Mutations in a nanobody directed at a Streptomyces transcriptional activator domain

A loop leucine, with acidic residues and histidines nearby, sits at the center of the modelled site on the target, a bacterial transcriptional activator domain-containing protein from Streptomyces. All structures and effects on binding here are computed predictions, not measurements.

Target sequence: MAAVGAALAHYRGPFAQGGGYLWADTVREHLGMKATDAALRLARQAEQVEASPRERDAVLTLLEHLGAIHPDHERLAQHAIRLYQACGRNDAARHTYTRLARHLSDLGLEPEPATQALNTPRTRQTR

Starting nanobody: QVQLQESGGGLVQAGGSLRLSCAASGNTYGLIIMGWYRQAPGKEREFVAAIRWSGSTQYADSVKGRFTISRDNAKNTVYLQMNSLKPEDTAVYYCASGSGGYWGQGTQVTVSS

Predicted complex (target, then binder):
Amino acid sequence: MAAVGAALAHYRGPFAQGGGYLWADTVREHLGMKATDAALRLARQAEQVEASPRERDAVLTLLEHLGAIHPDHERLAQHAIRLYQACGRNDAARHTYTRLARHLSDLGLEPEPATQALNTPRTRQTR
Amino acid sequence: QVQLQESGGGLVQAGGSLRLSCAASGNTYGLIIMGWYRQAPGKEREFVAAIRWSGSTQYADSVKGRFTISRDNAKNTVYLQMNSLKPEDTAVYYCASGSGGYWGQGTQVTVSS
């Protein structure tokens, strides 16, 4: 957890600037792939009933960061929504869904059915 | 950075077909969703079609049944097959990413009656 968190703190997205060292761009891309894959694995672990509140909060912080970088990444959003619901943070879960759906709508898309199933005033899945 | 380059535009008679290509280069890691948009003179840019990495697609109502979007992930290329073209399809067609704000330079499609 801590070692992954430290490595992920250096990730800033696919790349915001032009002109730079080519090897640095390649390293950032590789770290971004590993960071996203690691976050998805940590999210699945944090969704387990045994996960502590501290572990869930740490993973949510990571998912929020990665979701800002990849606003069209539905799986990251799905995990964040489920974790918010598991923590009883239903307003945050709905805000996460709404932000994703708005981004997709600007692209002419609807969320996939699995994502839509998480958007609900219903609390069934958070139990 | 990601660079998107469209090709395949041109002049075609109504009822004809064109196939547009969008080649992506650079750091293509974040290209989860790719799409085609178009802008006719004096009009706002409008959605045409999009495809997810998973292969699932969505289309604007105006092109359903006539246009097909596809992608070749090994080539980092997205295609738009346009059949049964109408003069109303005349526009500059742009390829765009679902994140990162990357856009191609556009390719002109002109459909004559």

Numbering runs sequentially along each chain, and residues belong to the nanobody unless assigned to the target. Initially, Ile33, Phe47, Ala50 and Gln58 gather around target Leu109, while Arg52 forms salt bridges with target Glu74 and Glu112. Each mutant is made from, and compared with, the baseline, meaning the best design so far.

Ile33→His/Ser99→Asn alters a CDR1 residue resting on target Asp72 and Leu109 and a CDR3 residue against target Pro71. The mutant ranks far lower and cannot be placed reliably. A polar ring may suit the leucine poorly, although either mutation could be responsible.

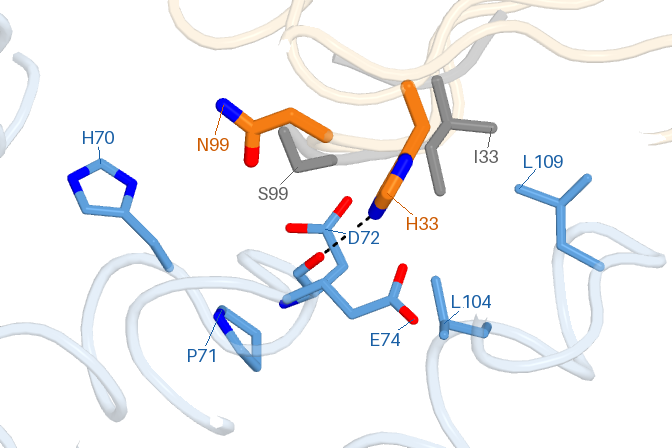
Ile33→His/Ser99→Asn is shown with old side chains in gray, new ones in orange, and target residues, including Pro71, Asp72 and Leu109, in blue. The close-ups each come from a single predicted structure, whose polar contacts are dashed; the text goes by what most predictions agree on, which may be fewer bonds.

Ile33→Thr/Tyr102→Arg changes the same isoleucine and a CDR3 tyrosine that grazes target Phe15. Predicted affinity is essentially unchanged, and the baseline stays. Thr33 hydrogen-bonds to target Asp72, perhaps offsetting its lost packing on target Leu109. Arg102 finds no lasting partner, and Ser99 leaves target Pro71.

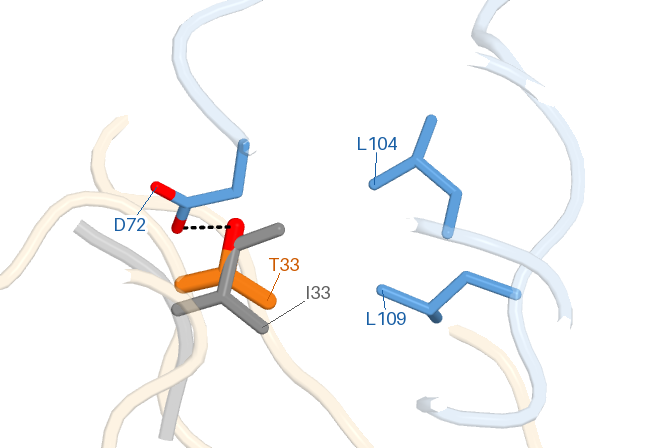
Ile33→Thr appears beside target Asp72, Leu104 and Leu109.

In CDR1, Tyr29→His/Ile32→Tyr replaces a tyrosine lying on target Glu29, Gly32 and Met33, hydrogen-bonded to that glycine's backbone, and an isoleucine touching target Asp72 and His73. This mutant is predicted to bind much more tightly and becomes the baseline. His29 retains only target Met33, Tyr32 lies against target His70 and His73, and Gln58 gains a hydrogen bond to the target Gly108 backbone. Aromatic packing against the histidines plausibly helps, but neither mutation is tested alone.

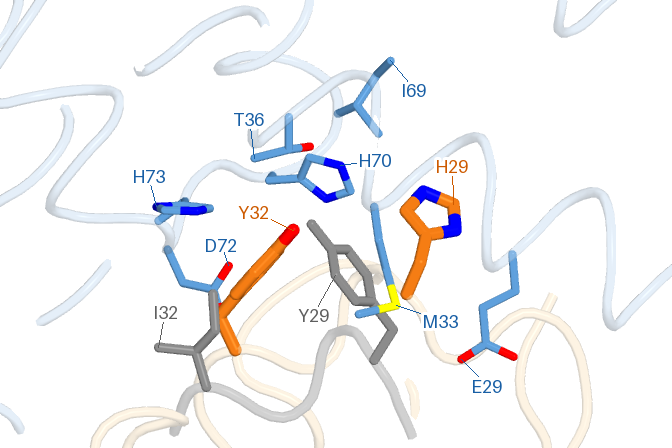
Tyr29→His/Ile32→Tyr appears with target Met33, His70 and His73.

Asn27→Asp/Gly98→Arg involves a CDR1 residue brushing target Glu29 and a CDR3 glycine whose backbone hydrogen-bonds to target His103. Predicted affinity decreases sharply, leaving no dependable arrangement. Arginine may crowd the backbone contact, and aspartate may repel the glutamate.

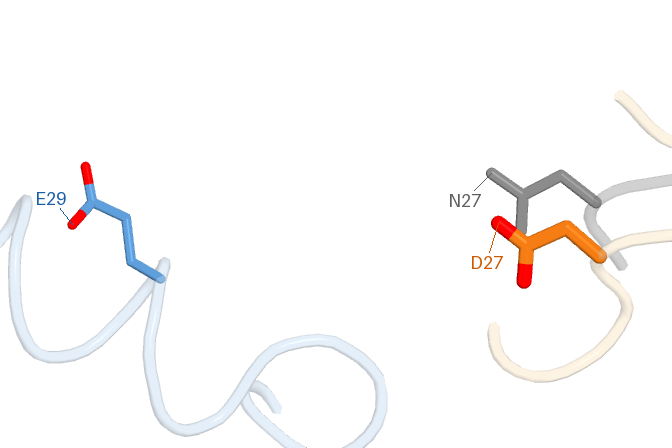
Asn27→Asp is drawn with target Glu29.

Gly26→Tyr/Ala50→Phe/Gly98→Thr spans all three CDRs, at residues that respectively graze target Glu29, touch target Leu109 and bond to target His103. It comes out far behind in the prediction, with its placement uncertain. Every mutation adds bulk, so crowding is a reasonable guess.

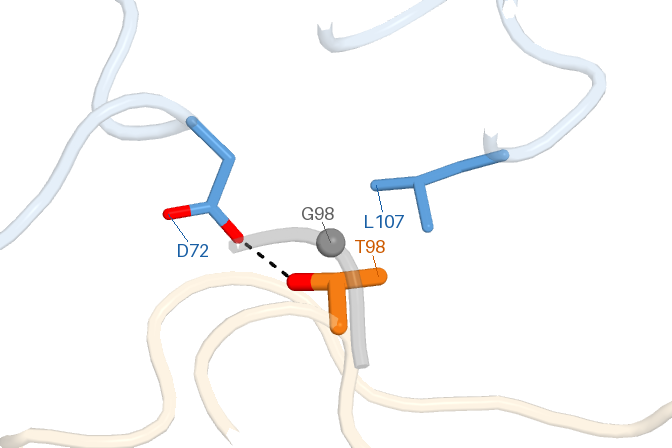
Gly98→Thr is shown near target Asp72 and Leu107.

Tyr32→Phe/Ile33→Thr/Gly98→Arg removes the hydroxyl from the ring against target His70 and His73, and changes the residues meeting target Asp72, Leu109 and His103. The mutant ranks far lower and has no trustworthy pose. Since Thr33 is tolerated in an earlier mutant, suspicion falls on Arg98 or the missing hydroxyl.

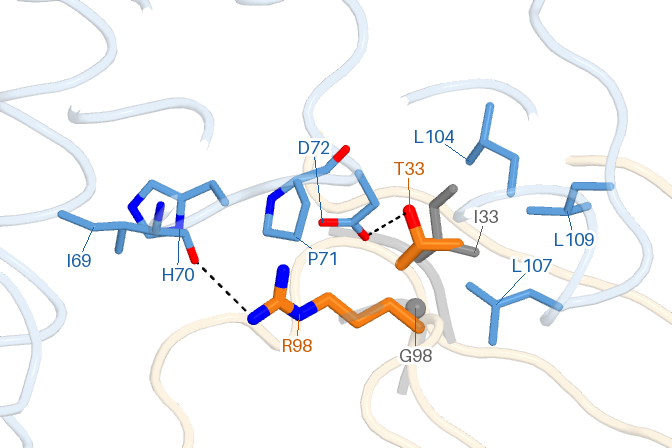
Ile33→Thr/Gly98→Arg appears with target Asp72, Leu107 and Leu109.

Thr28→Ser/Tyr32→Asn trims a CDR1 residue skimming target Glu29 and replaces the ring on target His70 and His73. The pair is predicted to destabilize the complex greatly. Asn32 reaches only target His73, Ser28 has no stable contact, and Phe47 loses target Gly108. A small amide probably cannot replace the ring's broad surface.

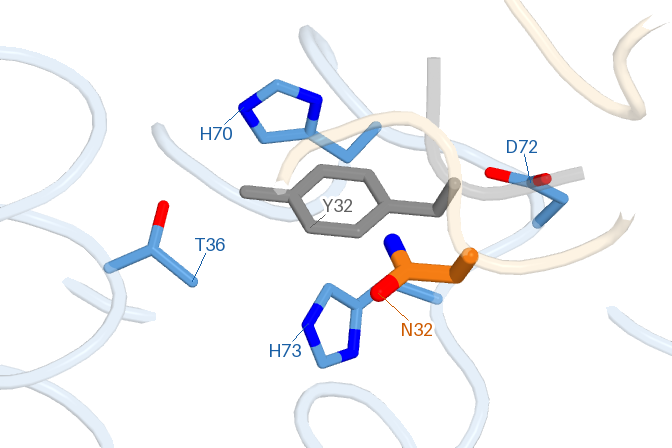
Tyr32→Asn is drawn beside target His70, Asp72 and His73.

Gly30→Ser/Ser54→Thr/Ser99→Ala changes CDR1 and CDR2 residues that lightly touch target His70 and Glu112, respectively, plus the serine on target Pro71. Predicted affinity increases, and all three mutations carry forward. Ala99 stays on the proline, Ser30 remains marginal, and Thr54 grazes target Arg75 and Glu112. Alanine may suit the nonpolar proline ring, but these similar contacts do not clearly explain the gain.

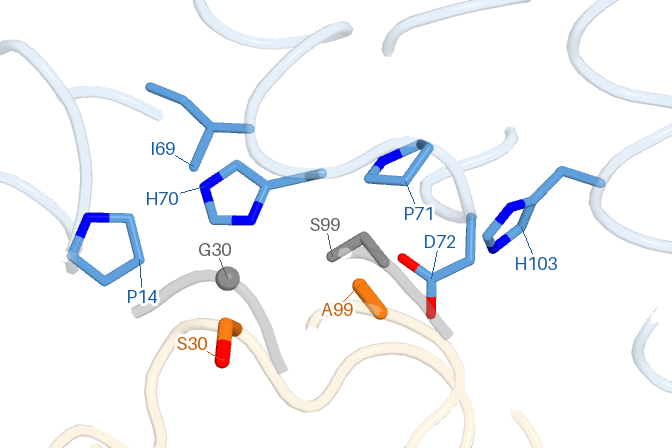
Gly30→Ser/Ser99→Ala appears with target His70, Pro71 and Asp72.

Arg52→Pro/Gly100→Leu/Tyr102→Arg replaces the CDR2 arginine that pairs with target Glu74 and Glu112 and bonds to the target Glu110 backbone, along with two CDR3 residues lacking steady contacts. Much weaker binding is predicted, with no settled orientation. Proline cannot form those salt bridges, a likely cause, though the other mutations may contribute.

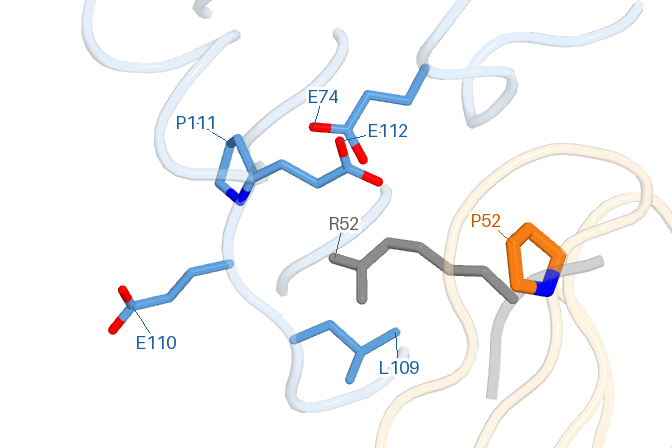
Arg52→Pro is shown among target Glu74, Glu110 and Glu112.

Tyr32→Ile/Arg52→Leu changes the same arginine and the tyrosine, which now rests on target Asp72 and His73. The mutant falls far behind in the prediction and lacks a reliable pose. Aliphatic side chains presumably replace neither the ring packing nor the charge pairing.

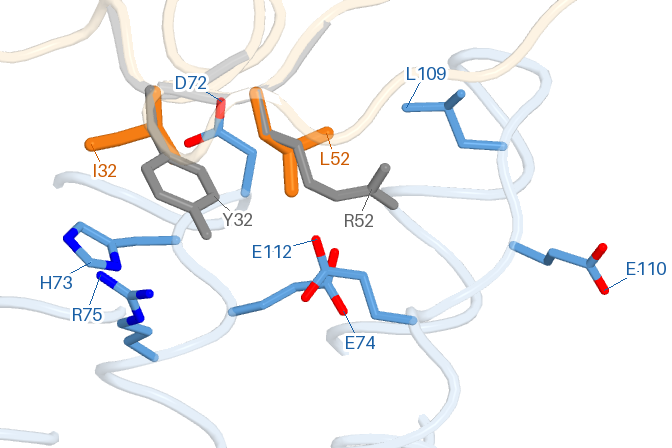
Tyr32→Ile/Arg52→Leu is overlaid on the baseline pose beside target His73, Glu74 and Glu112.

In CDR2, Trp53→Arg/Ser56→Phe replaces a tryptophan without a steady partner and a serine hydrogen-bonded to target Glu112. The mutant ranks higher and becomes the baseline. Phe56 lies against target Glu112 and Pro113, Arg53 brushes target His73, and Tyr32 extends to target Glu74 and Arg75, while Phe47 loses target Gly108. Ring packing on proline may help, as may positive charge near an acidic surface.

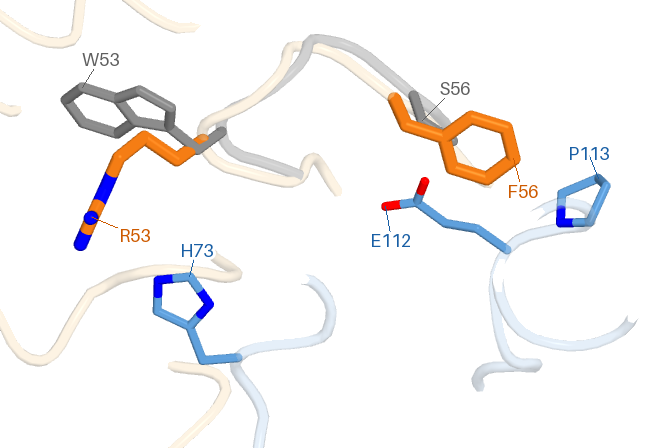
Trp53→Arg/Ser56→Phe appears with target His73, Glu112 and Pro113.

Tyr32→Ile/Arg52→Leu recurs on this baseline, where the tyrosine spans target Asp72 through Arg75 and the arginine retains its salt bridges. Predicted affinity again drops steeply, and the placement is unresolved. Neighboring Arg53 apparently cannot make up for what is removed.

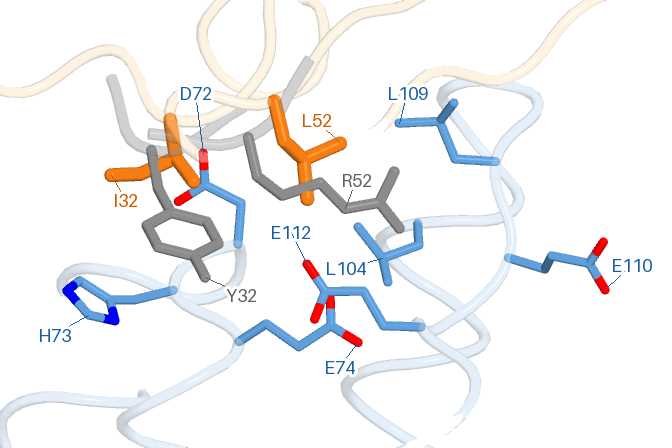
Tyr32→Ile/Arg52→Leu is drawn with target Asp72, His73, Glu74 and Glu112.

Tyr32→Thr/Arg52→Gln puts neutral polar residues at the same positions, facing target Asp72 through Arg75 and Glu112. This mutant ranks far lower, without a credible docking arrangement. Glutamine can hydrogen-bond but has no charge, so polarity alone seems insufficient, at least when the ring is also gone.

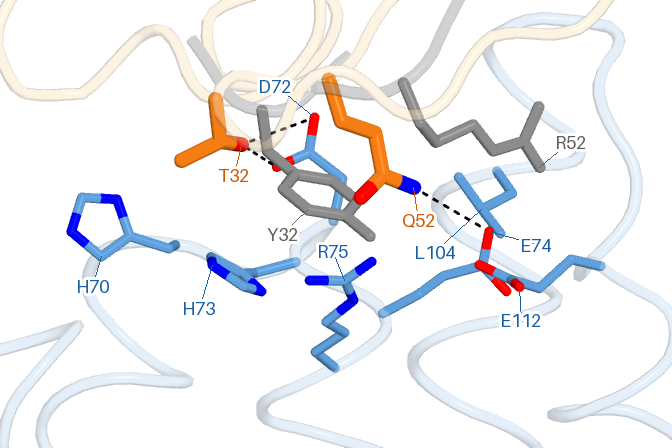
Tyr32→Thr/Arg52→Gln is shown near target His73, Glu74 and Glu112.

Gly26→Asn/Tyr32→Gln alters a glycine with no lasting contact and the tyrosine along target Asp72 through Arg75. The mutant is predicted to bind far more weakly. Gln32 keeps only target His73. Asn26 meets target Asp25, His29 reaches target Glu29, and Ala99 trades target Pro71 for a backbone hydrogen bond to target Asp72. These additions apparently fail to compensate for the ring, even with Arg52 present.

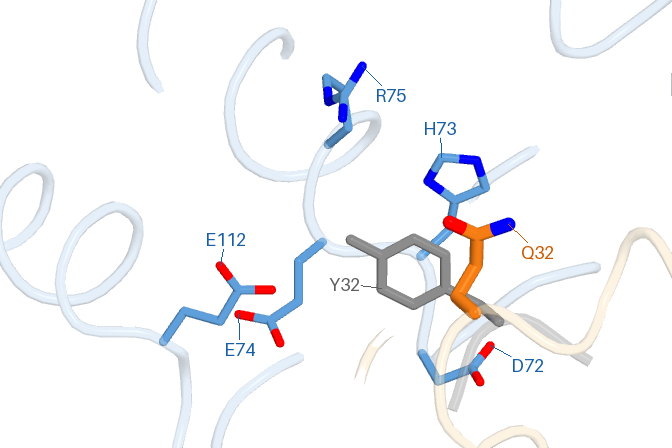
Tyr32→Gln appears alongside target Asp72, His73, Glu74 and Arg75.

Tyr32→Leu/Arg52→His/Gly98→Asn changes the ring on that same stretch, the arginine between the target glutamates and the glycine bonded to target His103. Strong destabilization is predicted, and no clear pose emerges. Histidine is shorter than arginine and mostly neutral, which may matter, but the three effects cannot be separated.

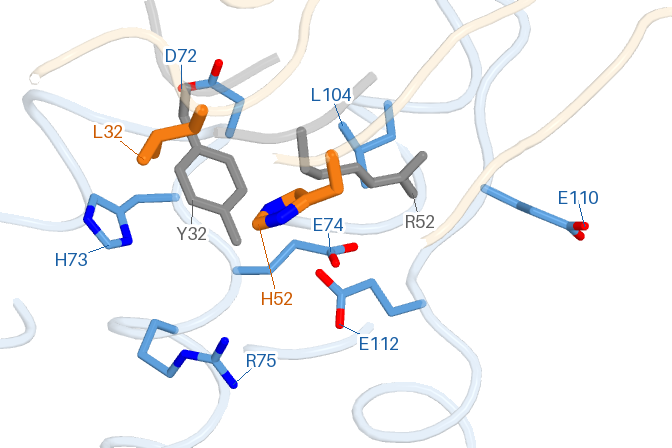
Tyr32→Leu/Arg52→His is drawn with target His73, Glu74 and Glu112.

Ile33→Arg/Gly98→Met lengthens the residue on target Asp72 and Leu109 and the one bonded to target His103. It comes out far behind in the prediction, with no reliable contacts to inspect. Both side chains may be too long for the available space.

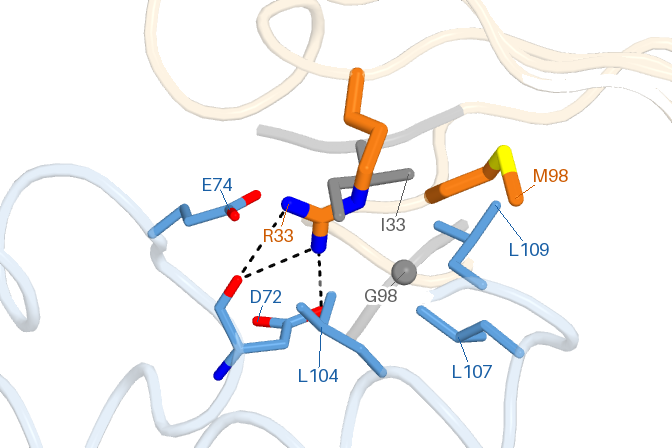
Ile33→Arg/Gly98→Met appears beside target Asp72, Leu107 and Leu109.

The best design carries Tyr29→His/Gly30→Ser/Ile32→Tyr/Trp53→Arg/Ser54→Thr/Ser56→Phe/Ser99→Ala. It ranks far higher than the start, and its interface is predicted with confidence.

Final nanobody: QVQLQESGGGLVQAGGSLRLSCAASGNTHSLYIMGWYRQAPGKEREFVAAIRRTGFTQYADSVKGRFTISRDNAKNTVYLQMNSLKPEDTAVYYCASGAGGYWGQGTQVTVSS

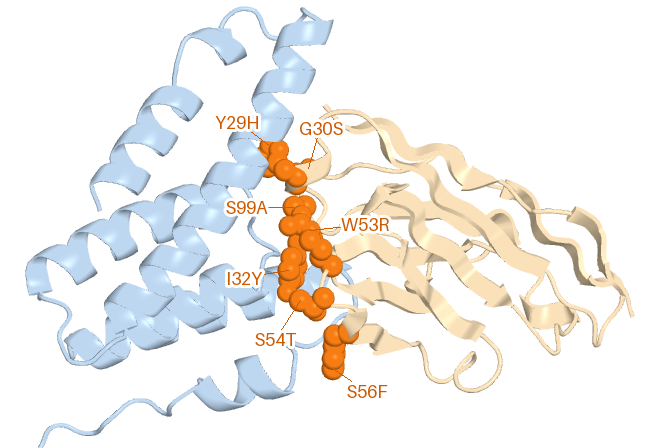
The final complex shows the target in pale blue and the nanobody in pale orange, with side chains that differ from the start as orange spheres.

The predictions favor a binder with tyrosine at position 32, covering target Asp72 through Arg75, and arginine at 52, pairing with target Glu74 and Glu112. Around target Leu109, the best design keeps nonpolar Ile33, Phe47 and Ala50, while Tyr37 and Gln58 hydrogen-bond to the adjacent target backbone. Threonine appears tolerable at 33. Glycine is favored at 98, probably because it lets the backbone approach target His103. His29 on target Met33, Phe56 on target Pro113 and Ala99 on target Pro71 complete the interface, although each arrives with other mutations.

The predictions disfavor mutants that remove the ring at 32 or the charge at 52, add a side chain at 98, or put larger residues at 33 or 50. Because mutations always come in combination, the recurring patterns at 32, 52 and 98 are the firmest guide to what to avoid.